Designing a minibinder against an actinomycete AMP-binding enzyme

A tryptophan on a strand marks this site on an AMP-binding enzyme from Actinomycetes, beside a helix of mixed greasy and charged residues. All structures and binding outcomes here are computer predictions, not measurements.

Target: MRLVDRIKDLIKSGGEWISSVQLEAAILTHPDVEQVVVVARDDPRWVERPVAFVVLREHAAVTAEQLREHAAQQVASWWLPDEFVLVDAIPTTGTGKASKEALRRSLRSA

Starting binder, 72 residues: HNYLVRLMRNILYNIVRMLFPKSSESEINSLYREIDEMSEKELEEAVEELREYLKDSGVFERALREAKKEMQ

A model of the two together, with the target as the first chain:
Amino acid sequence: MRLVDRIKDLIKSGGEWISSVQLEAAILTHPDVEQVVVVARDDPRWVERPVAFVVLREHAAVTAEQLREHAAQQVASWWLPDEFVLVDAIPTTGTGKASKEALRRSLRSA
Amino acid sequence: HNYLVRLMRNILYNIVRMLFPKSSESEINSLYREIDEMSEKELEEAVEELREYLKDSGVFERALREAKKEMQ
């Protein structure tokens, strides 16, 4: 069910709806990015804020700050993730899809 | 008979307009086509799931209110 899934990928932040899918697409345009997943982190002031988990291509030297600058050229400033977390791999579910639940859980333990 | 199906479609169209106001015309029309192709059972499942998911935001209530106006 594609419509319901598209709506569930929205992040409610400060009275606005941020598209995690559009954020992922914007970040993925960077040539050094192999994979990106954007999830919501609970925020006491804004309800939710986006966080990006990024897998870089082999031998890439780009920094999280450079990724933020890249994304800033393509999305509104309110949409920019609060954090870009560089990881070696994105955890998967039993179906092989990226596990947003596991990523959200990793944020709660920080 | 067709009233409930039309109402459910109108709710979903309104949700799309409320949540994707900056999407391209092509993307919006693709979402509308997806809604138009749903069976009555699929519409019921989508509407019920979105009612629960969006209840705290007020989006579902506003979409329902607008859909009822469109039926008059």

Edits always name binder residues. Each mutant is built on and compared with the reference, the best design so far.

1. Problem: Tell me if L19A/A46E compromises predicted binding. Solution: Yes, it does. On helix 1, L19 lies against target I7, L10 and W17, whereas alanine reaches only W17. On helix 3, E46 gains a salt bridge to target R2, apparently too little compensation.

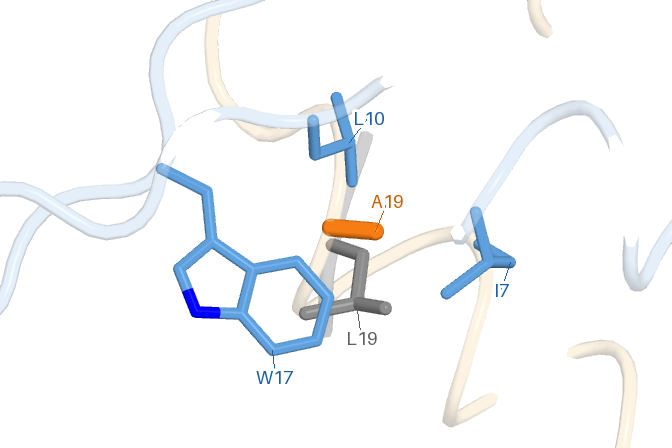
L19A beside target I7, L10 and W17, with the old side chain gray, the new one orange and target residues blue. Throughout, dashed lines are the polar contacts of just the one model drawn; the text counts only contacts that most of the models share.

2. Problem: What happens to modelled binding with I35V/L50F? Solution: It deteriorates sharply, leaving no reliable pose. In the reference, I35 on helix 2 meets target L3, and L50 meets target V4 and I7. Valine may fall short, or phenylalanine may crowd the interface.

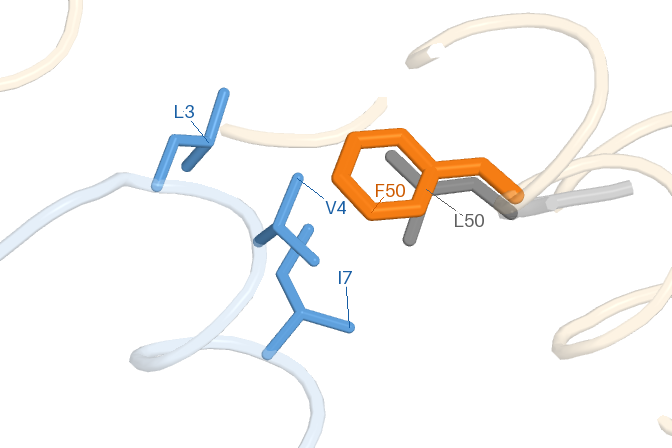
L50F with target L3, V4 and I7.

3. Problem: For L19M/S57Y, indicate the direction of any predicted change in binding. Solution: Upward, and this becomes the reference. Flexible methionine keeps leucine's hydrophobic partners. On helix 3, serine touches only target W17, while tyrosine also reaches target K12 and hydrogen-bonds to target E48, a plausible source of the gain.

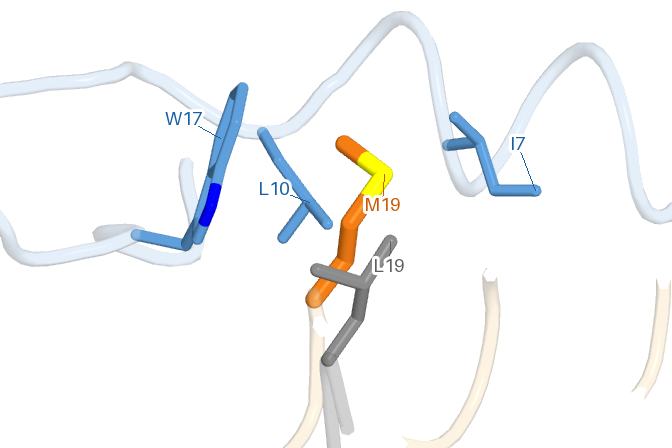
L19M with target I7, L10 and W17.

4. Problem: Is E34F/L50F expected to bind less well than the reference? Solution: Yes, far less well, with no dependable placement. Phenylalanine cannot replace the salt bridge from E34 on helix 2 to target R6, and the ring at 50 is again suspect.

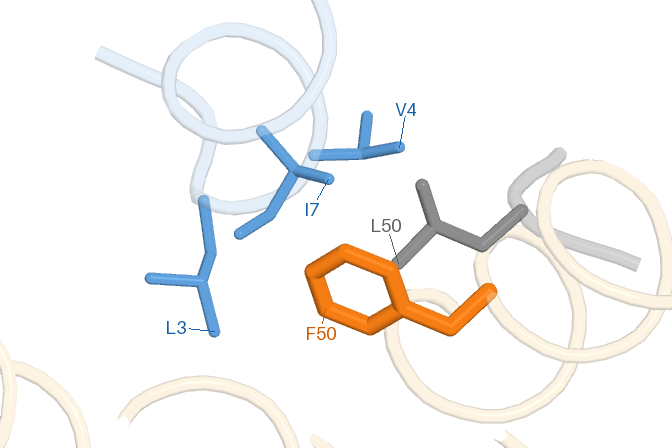
L50F near target L3, V4 and I7.

5. Problem: Tell me if M19F/V59L weakens modelled binding. Solution: Yes, severely, and the pose becomes uncertain. Both M19 and V59, on helix 4, rest against target W17 in the reference, so bulkier replacements may not fit.

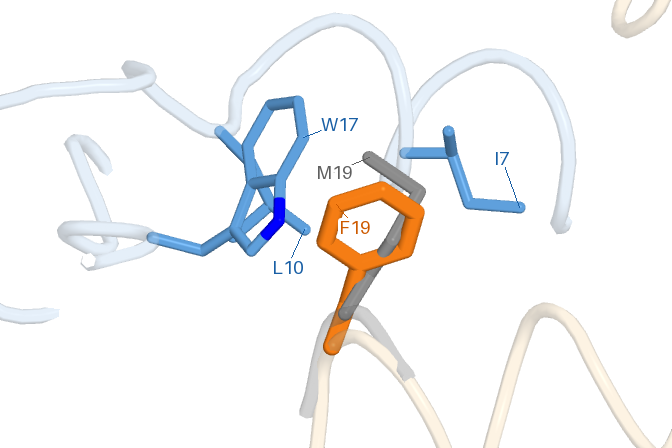
M19F, laid onto the earlier design's pose, with target I7, L10 and W17.

6. Problem: What happens to predicted binding with M19R/E49A? Solution: It falls steeply and the binder shifts. Arginine pairs with target E48 but leaves W17, and binder Y57 loses its contacts. Alanine at 49 gives up salt bridges to target R2 and K8.

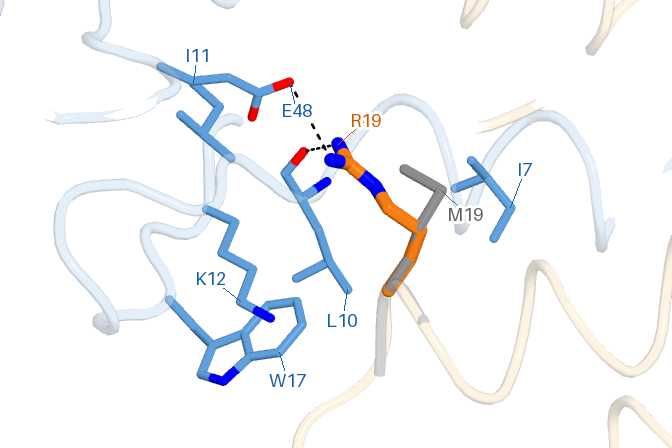
M19R, with the old binder laid onto the new pose, near target I7, L10, K12, W17 and E48.

7. Problem: For M19V/Y53D, which way does computed binding move? Solution: Downward. The shorter valine misses target I7. On helix 3, aspartate forms a salt bridge with target K8 but lacks tyrosine's hydrogen bond to that residue's backbone.

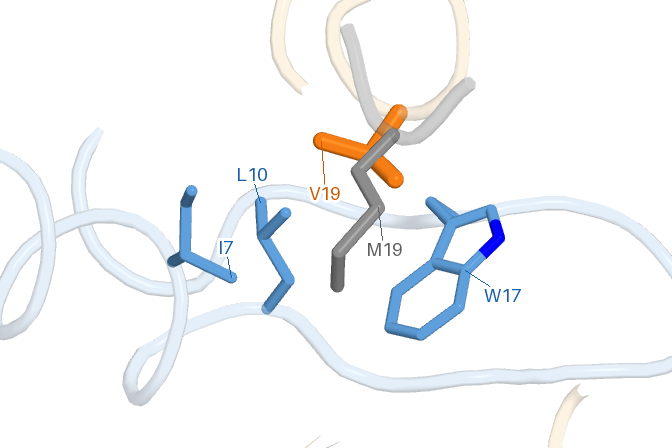
M19V with target I7, L10 and W17.

8. Problem: Is N10K/P21K predicted to bind less well than the reference? Solution: No, it binds better in the model, and both lysines carry forward. Neither position 10 on helix 1 nor 21 in the following loop steadily touches the target, before or after, so contacts do not explain the gain.

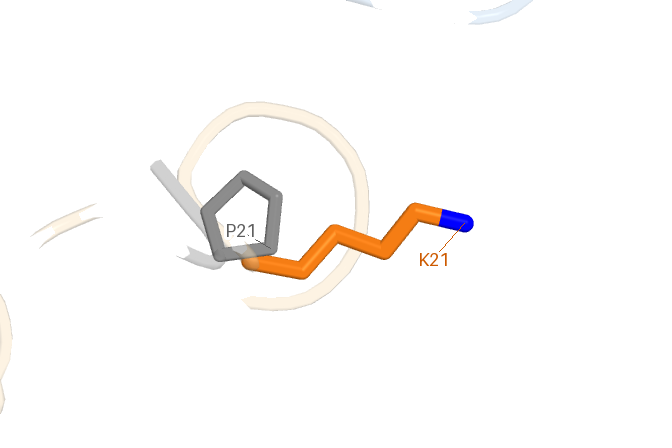
P21K, with no target residue close enough to draw.

9. Problem: Tell me if I15F/E27K/L31A compromises modelled binding. Solution: Yes, greatly. On helix 2, lysine removes E27's salt bridge to target R6, and alanine removes L31's packing against it, which may leave that arginine poorly partnered. Phenylalanine at 15, like isoleucine, only grazes target I7.

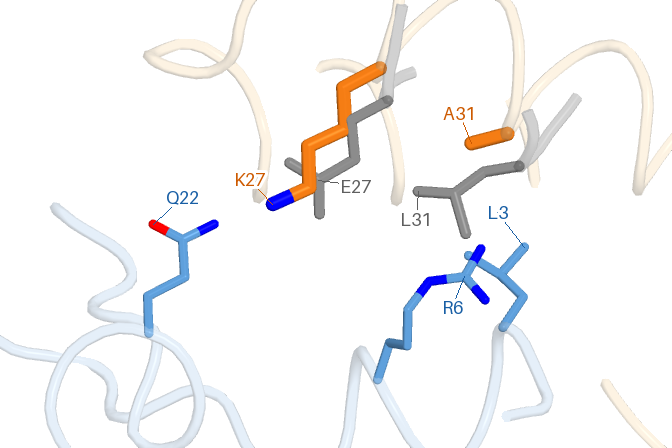
L31A and E27K with target L3, R6 and Q22.

10. Problem: What happens to computed binding with L50F/Y53F? Solution: It drops sharply, with no trustworthy pose. Y53, which lies against target K8, loses only a hydroxyl. Every mutant with F50 has lost its pose, suggesting too little room by target V4 and I7, though the edit never appears alone.

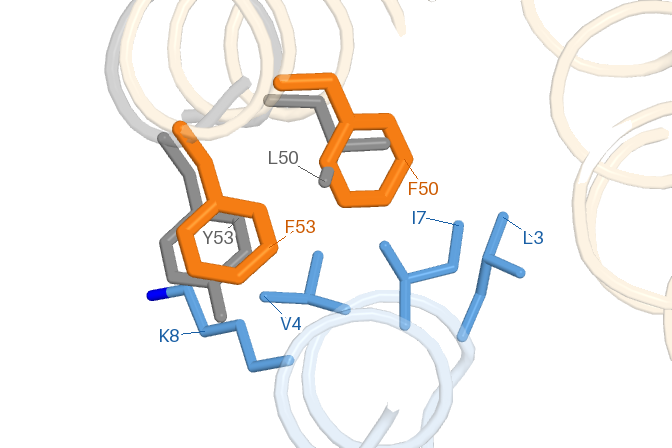
L50F and Y53F with target L3, V4, I7 and K8.

11. Problem: For I35K/E49Y, indicate the direction of any predicted change in binding. Solution: Downward. Lysine abandons I35's hydrophobic contact with target L3. Tyrosine still lies against target V4 and K8 but has no charge to pair with the latter.

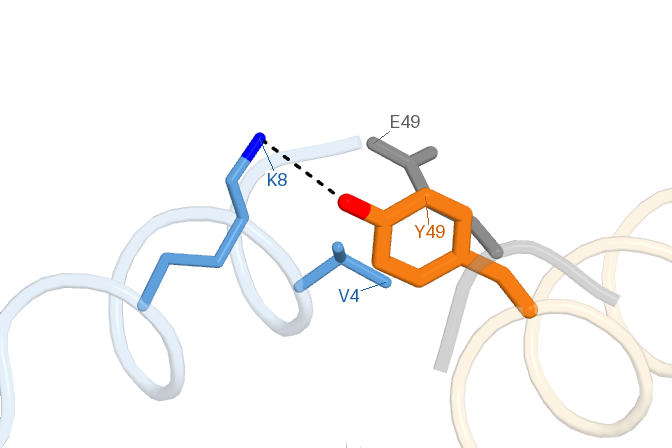
E49Y with target V4 and K8.

12. Problem: Is E34K/Y57R expected to bind less well than the reference? Solution: Yes, less well. Lysine moves position 34's backbone hydrogen bond from target L3 to M1. Arginine forms a salt bridge with target E48 but loses K12, and binder V59 leaves target W17. The flat ring may suit this surface better.

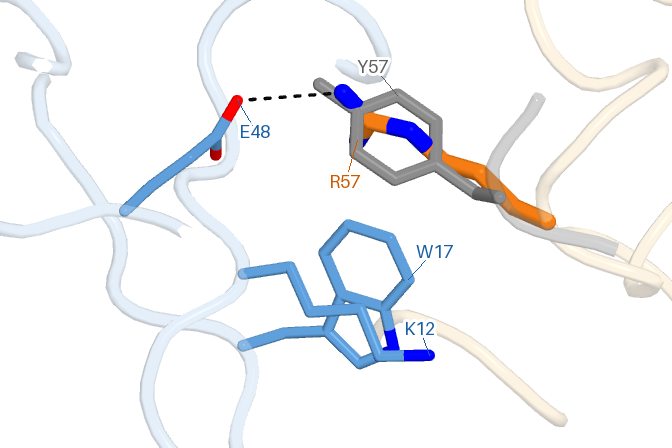
Y57R with target K12, W17 and E48.

13. Problem: Tell me if S23H/E27R compromises predicted binding. Solution: It doesn't; it strengthens it, giving a new reference. In the loop, serine has no lasting partner, whereas histidine hydrogen-bonds to the backbone of target W17 and nestles against S19 and W79. That probably outweighs position 27 trading its salt bridge with target R6 for contact with Q22.

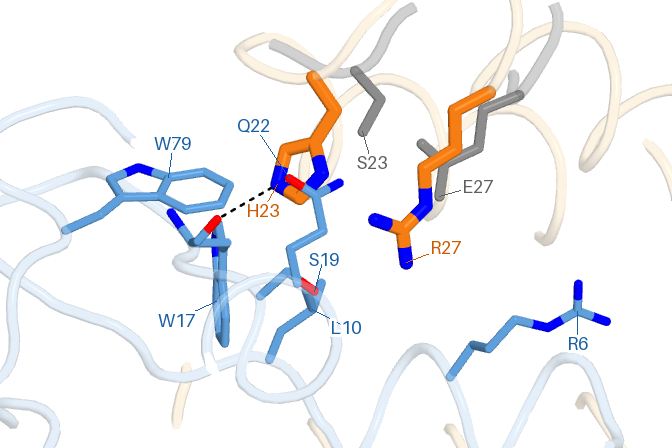
S23H and E27R with target R6, W17, S19, Q22 and W79.

14. Problem: What happens to modelled binding with M19L/Y57S? Solution: It deteriorates greatly. Leucine keeps methionine's partners, but serine merely brushes target K12 and W17 and loses the hydrogen bond to E48. The missing tyrosine is the likelier cause.

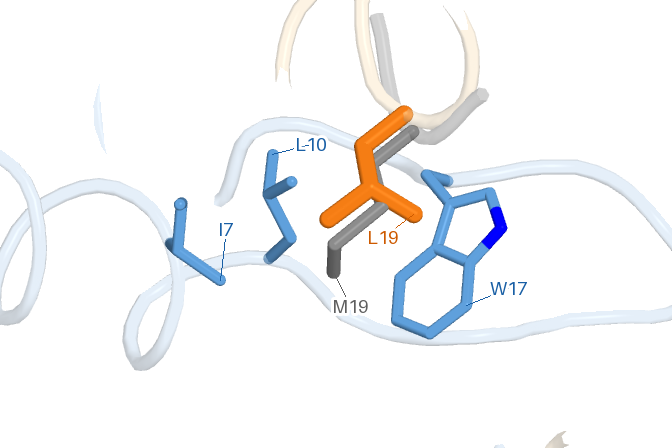
M19L with target I7, L10 and W17.

15. Problem: For E34S/E49D, which way does computed binding move? Solution: It stays about level, and the reference stands. Serine drops the salt bridge to target R6. The shorter aspartate loses target R2 and V4 but still pairs with K8, perhaps the partner that matters more.

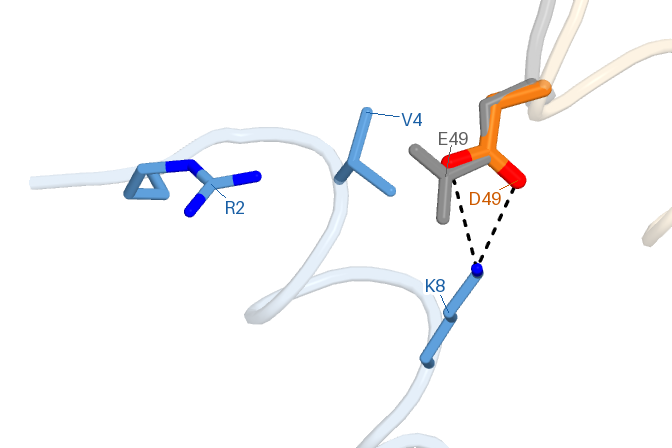
E49D with target R2, V4 and K8.

16. Problem: Is I15L/R27E/L31Y predicted to bind less well than the reference? Solution: No, better, and all three edits are kept. Tyrosine extends position 31's packing from target R6 to L3 as well. Glutamate hydrogen-bonds to target Q22 and removes a positive charge near R6, while L15 makes no steady contact. The credit cannot be divided.

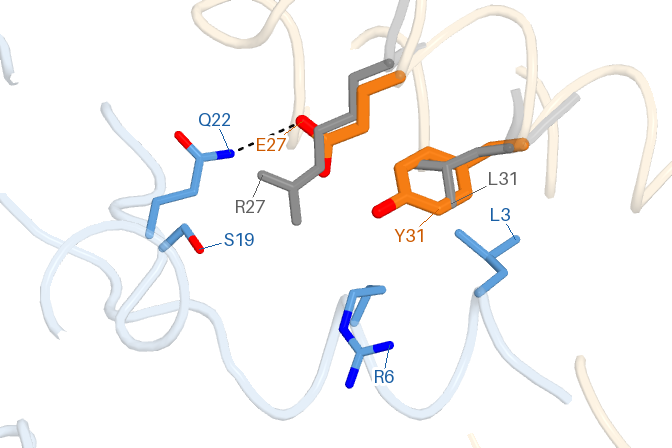
L31Y and R27E with target L3, R6, S19 and Q22.

17. Problem: Tell me if M19L/H23I weakens modelled binding. Solution: Yes, greatly. Leucine again keeps methionine's contacts, but isoleucine loses histidine's hydrogen bonds to target W17 and Q22 and its packing on S19 and W79. This points to position 23 needing a polar ring.

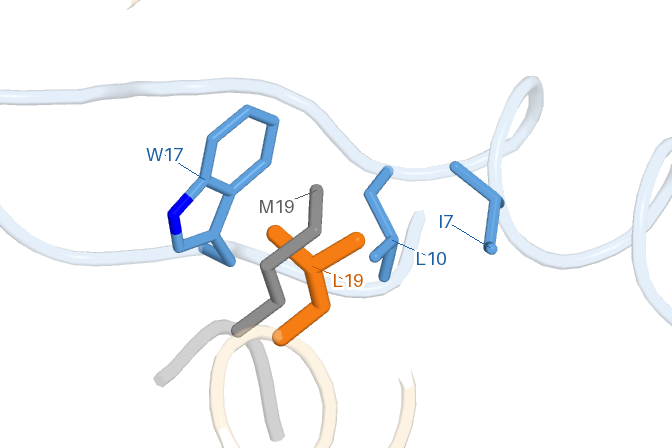
M19L beside target I7, L10 and W17.

18. Problem: What happens to predicted binding with V16F/A46V/Y53W? Solution: It falls steeply. F16 adds target I7 to L3, and V46 moves from target M1 to V4. W53 adds target I7 and W17 but loses the hydrogen bond to K8's backbone. Binder E34 also loses its backbone hydrogen bonds, so the extra bulk may disturb the fit.

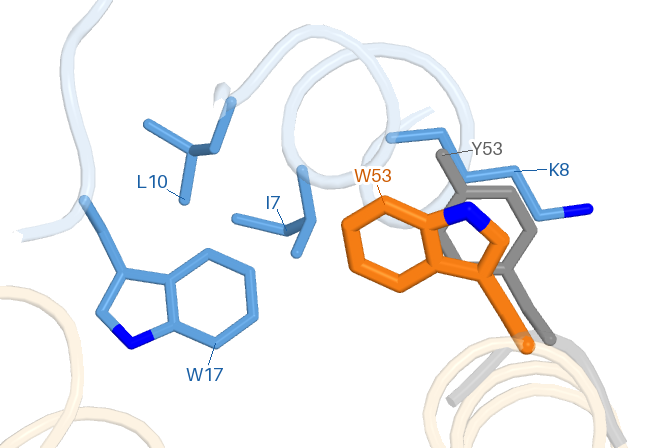
Y53W with target I7, K8, L10 and W17.

The best design overall is mutant 16, confidently posed and predicted to bind far better than the start. It carries N10K/I15L/L19M/P21K/S23H/L31Y/S57Y, with position 27 back at glutamate.

Final binder: HNYLVRLMRKILYNLVRMMFKKHSESEINSYYREIDEMSEKELEEAVEELREYLKDYGVFERALREAKKEMQ

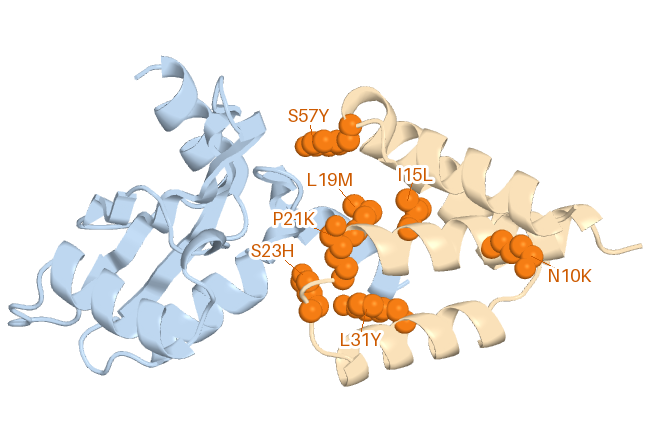
The final complex, with the target pale blue, the binder pale orange and side chains that differ from the start as orange spheres.

The predictions favor moderately sized hydrophobic side chains over target L3, V4, I7, L10 and W17, supplied by binder V16, M19, I35, L50 and V59 alongside the original F20. Around that core they favor rings with polar groups: H23 at the backbone of target W17, Y31 over target L3 and R6, Y53 at target K8, and Y57 by target K12 and E48. They also favor an acid at 49 facing target K8, and the best design uses E27 to hydrogen-bond with target Q22.

Although every edit is tested in company, the predictions argue against phenylalanine at 50, a small, charged or aromatic residue at 19, and losing H23 or Y57. New salt bridges do not appear to repay lost hydrophobic packing.